Reading a minibinder's interface with a melon Gag-protease polyprotein

The target sequence comes from the Gag-protease polyprotein of Cucumis melo var. makuwa: MWLTSIETVFQYMKCPDDQKEQFKESFYAKFFSANVKHAKQQKFLNLEQDDTIVEQYDVEFDMLSRFALDVVRDEAARIEKFVRGLRLDLQGIVRALRPTTHANALRIFSPLQS

The starting design is a 92-residue, three-helix minibinder: SEEERKLRRRIIRAKIKNLEFAKKFFEKLAEMIAENPEAEEGEKKKLKAKVKKILRKIREMIRELKKALESGDGDDDEAALAALQAELEANA

Co-folded model of the target and the binder:
Amino acid sequence: MWLTSIETVFQYMKCPDDQKEQFKESFYAKFFSANVKHAKQQKFLNLEQDDTIVEQYDVEFDMLSRFALDVVRDEAARIEKFVRGLRLDLQGIVRALRPTTHANALRIFSPLQS
Amino acid sequence: SEEERKLRRRIIRAKIKNLEFAKKFFEKLAEMIAENPEAEEGEKKKLKAKVKKILRKIREMIRELKKALESGDGDDDEAALAALQAELEANA
Repeated sequence: MWLTSIETVFQYMKCPDDQKEQFKESFYAKFFSANVKHAKQQKFLNLEQDDTIVEQYDVEFDMLSRFALDVVRDEAARIEKFVRGLRLDLQGIVRALRPTTHANALRIFSPLQS
Repeated sequence: SEEERKLRRRIIRAKIKNLEFAKKFFEKLAEMIAENPEAEEGEKKKLKAKVKKILRKIREMIRELKKALESGDGDDDEAALAALQAELEANA
């Protein structure tokens, strides 16, 4: 692992402590500290409902979409991205009903009458 | 969608830039190992081998990401990002 290898190298080198820590800190900050924006964008691009309930999926979708506004710029694009990440059985239901807004797509999954 | 493809490619280019920074970091580290007069020669050899292995992996990842961008295929972009993410998680 790179982090373990980096630590091992610095342990044996005996270079000045301040230089060593600055070097490590620059690497950790740039490479292993998450670039939060890009990580959120990538997570949004890969977002799928999996085993979660639709309400939980929608919360995550809404939060992550804020990092990728060009992807969901209009309602049609937003609905398409949202539906593409749903479980396959739910995708068919939503597409057959042809909702025109994201809010109407969510109403399909409202806790309604049996 | 075209917007998802554009975003994915922007992320790939940022990842390449970060990997090139990481490459320069480890190249400098290899120089520091070689120039350290207090380290025992057997230990220098071990440390250089560790750094060389990391550099080979970084060069491979950069190569694969650049190849994905050059292909123009969105499936290649997605696969390259997934492979990079898996590699970073294995090495974190």

The site is mostly helical. The binder's first helix runs from the target's D70, K81 and R84, past L45, Q42 and H38, to a hydrophobic stretch that includes F31, F27, F23 and V9. Its second helix lies against the target's W2 and Y12. Nothing here is measured: all structures and effects on binding are model predictions. Each mutant is compared with the parent, the best design so far.

1. If we make L7->V and N18->W, do we lose affinity? Yes, predicted affinity falls. In the parent, L7 rests on the target's L45, A68 and V71, and N18 on its F31. Valine may be too short or tryptophan too bulky, but the mutant's pose is too uncertain to tell.

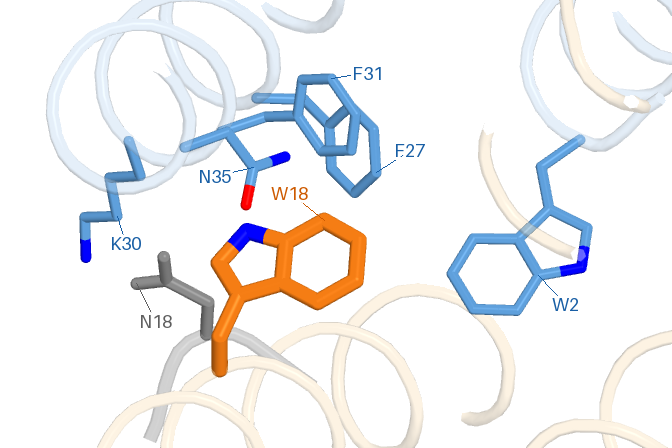
N18->W near the target's F31 and N35, with the old side chain gray, the new one orange and target residues blue. These views use one predicted model apiece and draw its polar contacts as dashes; the text counts only contacts that most of the models share.

2. If the binder carried K28->V and L29->K, would it bind more strongly? No, predicted binding would weaken sharply, with no reliable pose. K28 only grazes the target's F23, while L29 sits against V9, M13 and F23. A charge in that greasy patch could be costly, but the loss cannot be pinned on either edit.

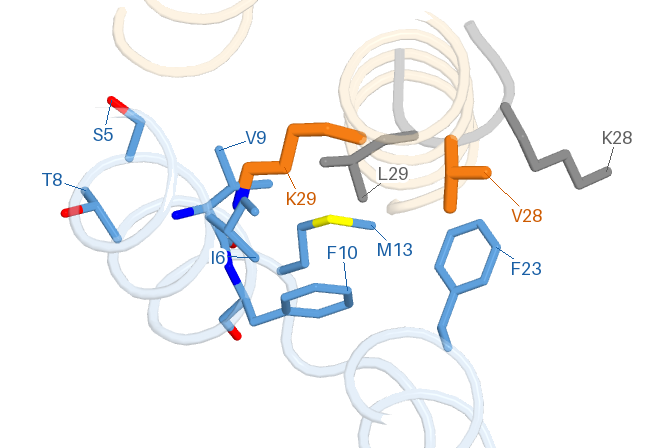
K28->V and L29->K, laid onto the parent's pose, near the target's V9, M13 and F23.

3. Would a mutant with E4->Q and R8->K be preferred over the parent? No, the parent is predicted to bind better. Its E4 forms salt bridges with the target's K81 and R84, and its R8 leans on L45. Neutral glutamine cannot pair charges, a plausible cause, although the model cannot place this mutant with confidence.

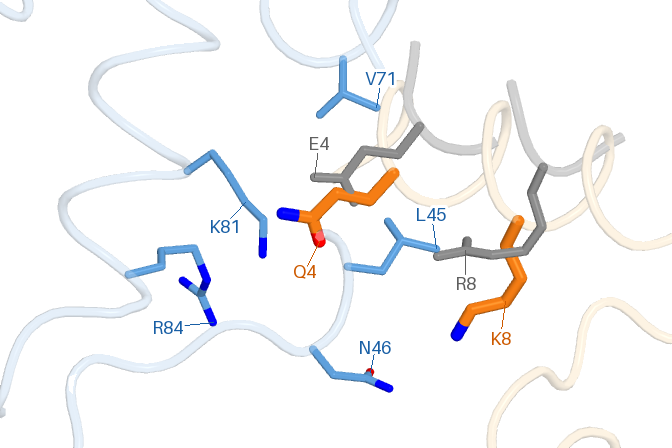
E4->Q and R8->K near the target's L45, K81 and R84.

4. How would E3->K and A92->Q change engagement with the target? They leave predicted engagement about the same. Lysine removes a like charge beside the target's D70 but hardly reaches it, while Q92, at the binder's tail, settles against the target's M1 and W2. The parent stays.

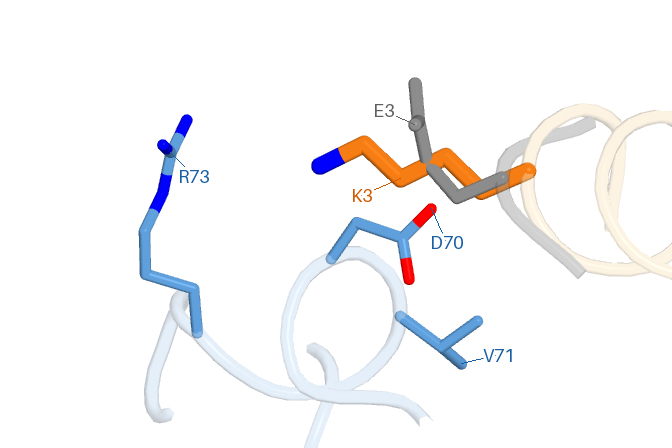
E3->K near the target's D70, V71 and R73.

5. If we make F26->W, L29->M and N36->S, do we lose affinity? Yes, computed affinity drops, and the pose becomes uncertain. The parent's F26 fits against the target's W2, I6 and F27, with L29 nearby, while N36 is peripheral. Both hydrophobic edits keep the chemistry but alter the shape, so fit may matter here.

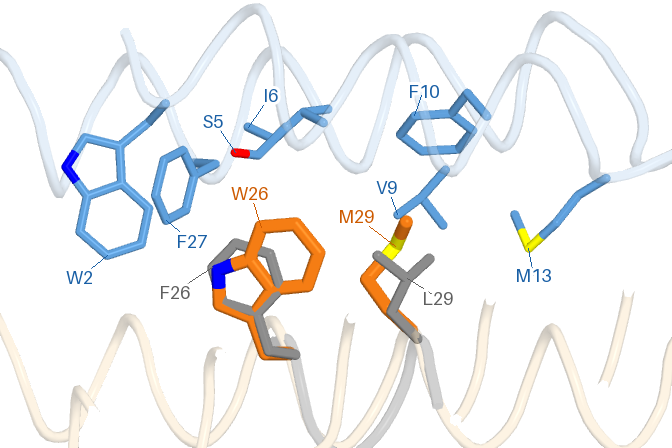
F26->W and L29->M near the target's W2, I6, V9 and F27.

6. If the binder carried K15->R and I54->E, would it bind more strongly? Yes, predicted binding would get much stronger. K15 only brushes the target's Q42, whereas arginine's branched, donor-rich tip hydrogen-bonds to N35 and Q42 and the residue lies against H38. E54 keeps isoleucine's contact with the target's W2 and adds hydrogen bonds to W2 and S5. Either edit could drive the gain, and both pass into the new parent.

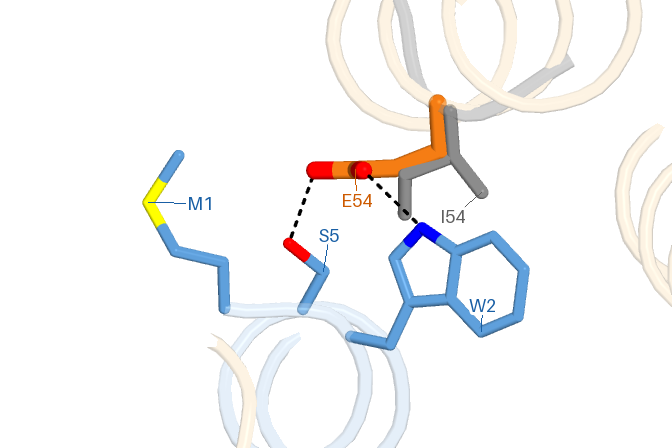
I54->E near the target's M1, W2 and S5.

7. Would a mutant with E4->K, N18->M and I62->L be preferred? No, the model favors the parent. K4 gives up the salt bridges to the target's K81 and R84. M18 still touches the target's F31, but loses asparagine's hydrogen bonds to that residue's backbone and to N35. Position 62 stays off the interface, so the lost polar contacts are the likelier cause.

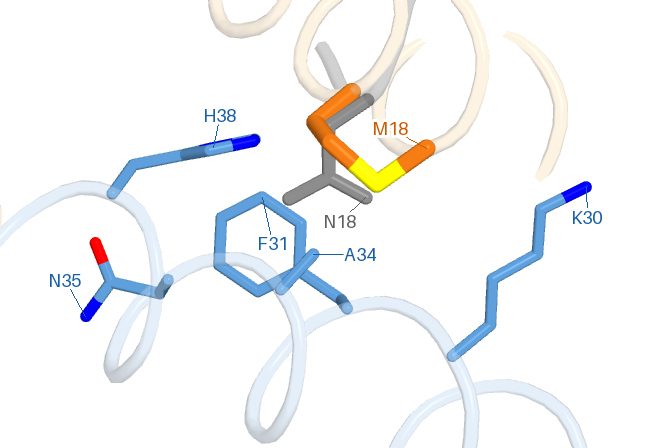
N18->M near the target's K30, F31, A34 and N35.

8. How would A14->L and F21->S change engagement? They leave it about level in the prediction, so the parent stays. L14 meets the target's H38, as alanine does. Serine gives up the ring's packing on the target's F27, K30 and F31, but the binder's F25 picks up S26 and K30, perhaps compensating.

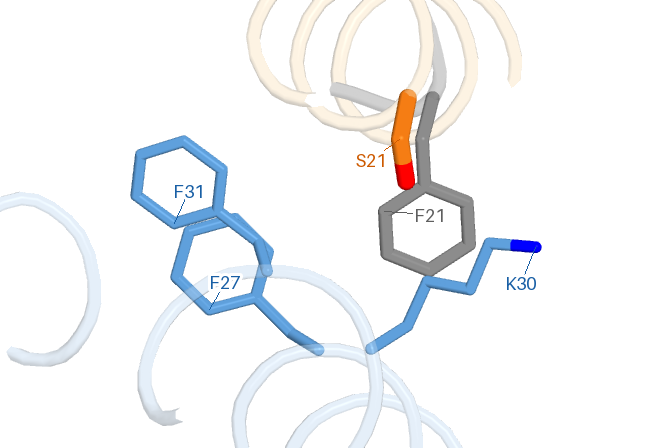
F21->S near the target's F27, K30 and F31.

9. If we make R15->Q and N36->Y, do we lose affinity? Yes, modelled affinity falls. The shorter Q15 keeps the hydrogen bond to the target's N35 but loses the one to Q42. Y36 retains a bond to the backbone of the target's M13 and adds packing, which points suspicion toward position 15.

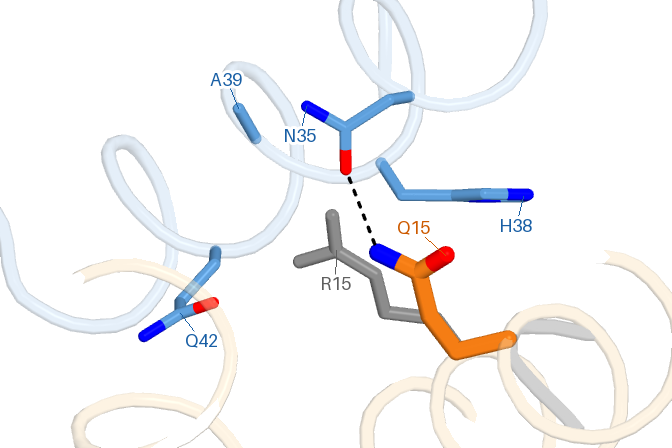
R15->Q near the target's N35, H38 and Q42.

10. If the binder carried R8->Y, F26->G and E78->D, would it bind more strongly? No, it is predicted to bind far more weakly, and no trustworthy pose emerges. Glycine removes the ring that covers the target's W2 and I6 and may loosen the helix. R8's contact with the target's L45 is also at stake, while E78 only skims N46.

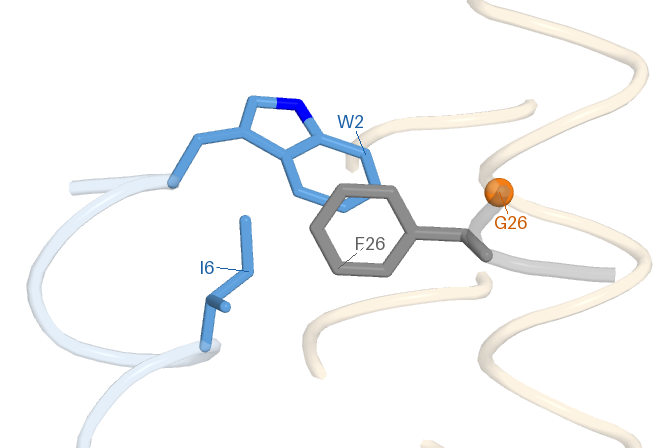
F26->G near the target's W2 and I6.

11. Would a mutant with R15->V, N18->M and K50->E be preferred? No, the parent wins the prediction by a wide margin, and the mutant's placement is uncertain. Neither valine nor methionine can supply the parent's side-chain hydrogen bonds around the target's N35, a likely cost. The charge also reverses at position 50, beside the target's S5 and T8.

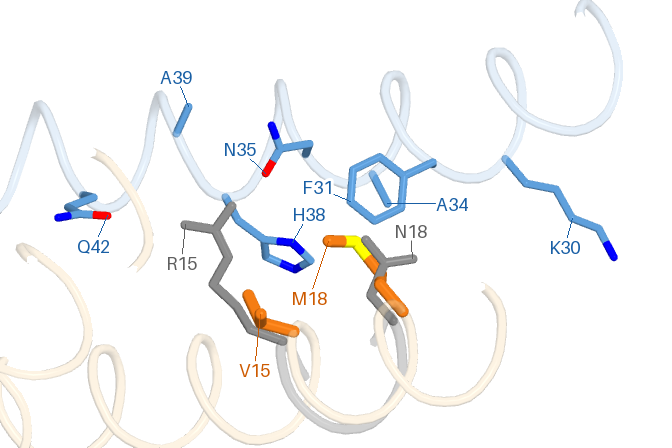
R15->V and N18->M near the target's F31, N35, H38 and Q42.

12. How would A14->E, F25->Y and L29->K change engagement? Predicted engagement hardly moves, and the parent stays. E14 gains a salt bridge to the target's K37 and a hydrogen bond to H38, Y25 adds contact with F10, and the binder's E54 loses its bond to W2. K29 lies along the target's V9, F10, M13 and F23, presumably using its carbon chain. Lysine is therefore tolerable here in this company, a caution against blaming it alone for mutant 2.

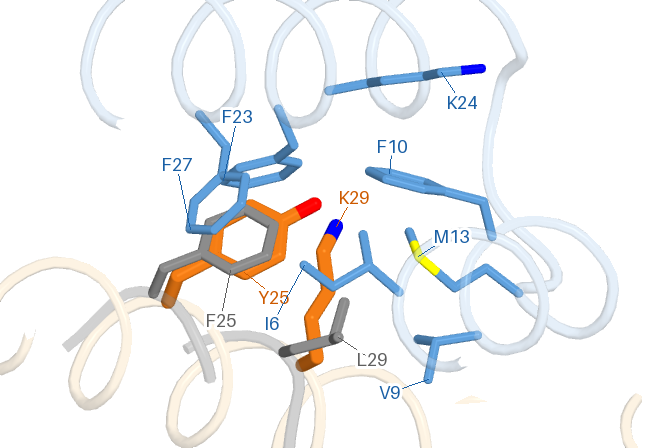
F25->Y and L29->K near the target's V9, F10, F23 and F27.

13. If we make R15->H and A90->V, do we lose affinity? Yes, predicted affinity falls steeply. Histidine scarcely reaches the target's N35 and Q42, and arginine's hydrogen bonds to them disappear. V90 gains a backbone hydrogen bond with the target's M1, apparently too little to compensate.

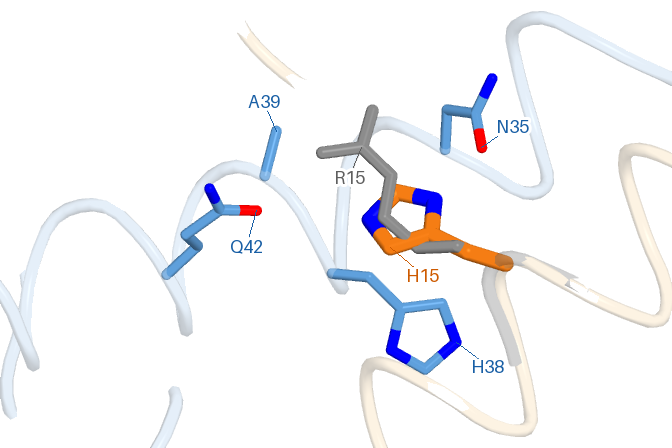
R15->H near the target's N35, H38 and Q42.

14. If the binder carried E3->N, K57->E and E78->M, would it bind more strongly? No, computed binding would weaken. N3 gains a hydrogen bond to the backbone of the target's D70, and the other edits alter only glancing contacts. The binder's N18 loses its bond to N35, but so it does in mutant 8, so the contacts leave this result unexplained.

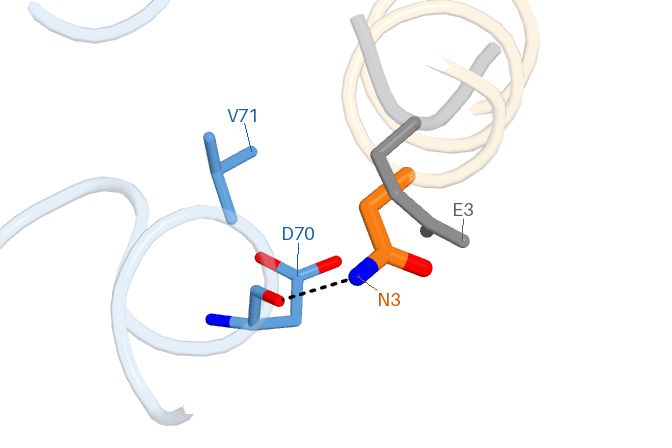
E3->N near the target's D70 and V71.

15. Would a mutant with R8->T and I11->T be preferred? No, the parent is expected to bind far better. T8 falls almost out of reach of the target's L45, and T11 touches H38 instead of Q41 and Q42. The backbone of the binder's L81 also loses its hydrogen bond to Q42. Short, polar threonines probably leave this stretch underpacked.

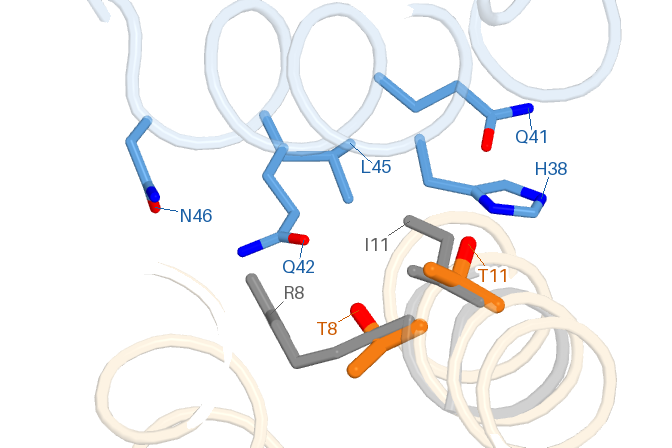
R8->T and I11->T near the target's H38, Q41, Q42 and L45.

16. How would K50->L, L81->E and A90->E change engagement? They weaken it in the model. L50 keeps lysine's contacts with the target's S5 and T8, and E90 has no lasting partner. E81 still touches the target's Q42 but lacks the backbone hydrogen bond, and the binder's I11 and R15 lose hold of Q42 too. That disturbance may explain the decline.

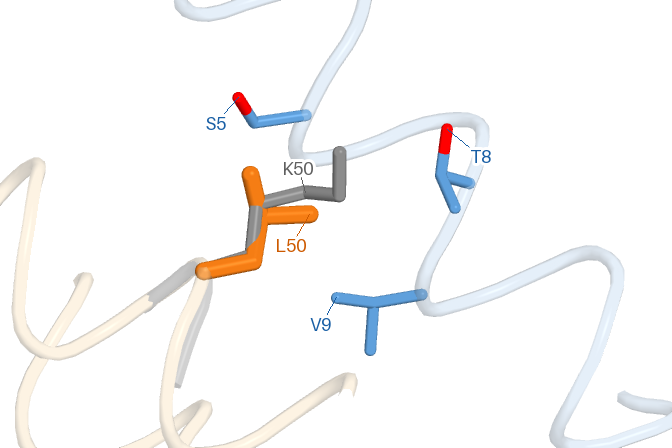
K50->L near the target's S5, T8 and V9.

17. If we make A14->G, F25->K and A92->L, do we lose affinity? No, we gain predicted affinity. G14 nearly lets go of the target's H38, which the binder's I11 now contacts. K25 loses the target's I6 but keeps F23 and F27 and hydrogen-bonds to S26, suiting a chain that is greasy along its length and polar at its tip. L92 nestles against the target's W2, F31 and F32, where alanine has no steady contact. The credit cannot be divided, and all three edits enter the new parent.

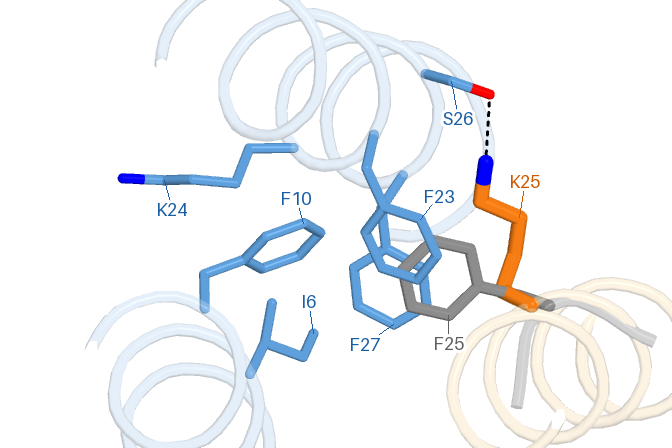
F25->K near the target's F23, S26 and F27.

18. If the binder carried R15->I and E38->N, would it bind more strongly? No, predicted binding would be far weaker. Isoleucine still touches the target's H38 but cannot hydrogen-bond to N35 or Q42, and the binder's N18 and L81 lose hydrogen bonds as well. The binder's E38 only grazes the target's M13, so losing arginine is the likelier cause.

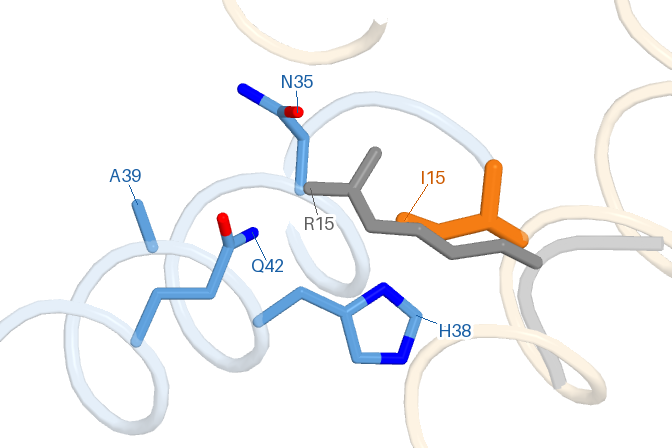
R15->I near the target's N35, H38 and Q42.

The best design overall is mutant 17, which carries A14->G, K15->R, F25->K, I54->E and A92->L. It is predicted to bind far better than the start, with a confidently modelled interface.

Its sequence is: SEEERKLRRRIIRGRIKNLEFAKKKFEKLAEMIAENPEAEEGEKKKLKAKVKKELRKIREMIRELKKALESGDGDDDEAALAALQAELEANL

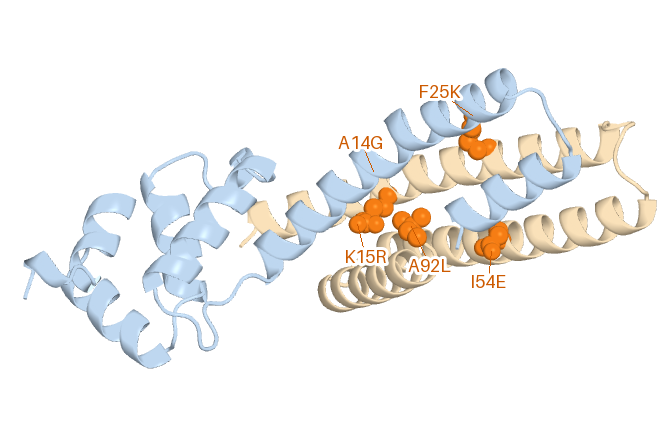
The final complex, with the target pale blue, the binder pale orange and side chains that differ from the start as orange spheres.

What does this target want? The predictions favor a long hydrogen-bond donor at binder position 15, reaching the target's N35 and Q42: every mutant that replaces R15 fares worse, though each carries other edits. They also favor acidic E4 opposite the target's K81 and R84, polar N18 beside F31, and enough side chain at binder positions 7, 8 and 11 to cover the stretch from Q41 to V71.

Around the target's W2, the predictions favor phenylalanine at binder position 26, a hydrogen-bond acceptor such as E54, and a hydrophobic tail residue such as L92. Binder positions 14, 21, 25 and 29 look more forgiving, although every variant at 25 and 29 keeps a sizeable side chain to lay against the target. They argue against removing the negative charge at 4, shortening 11 or 15, making 18 hydrophobic, resizing 26, or disturbing the contacts around the target's Q42.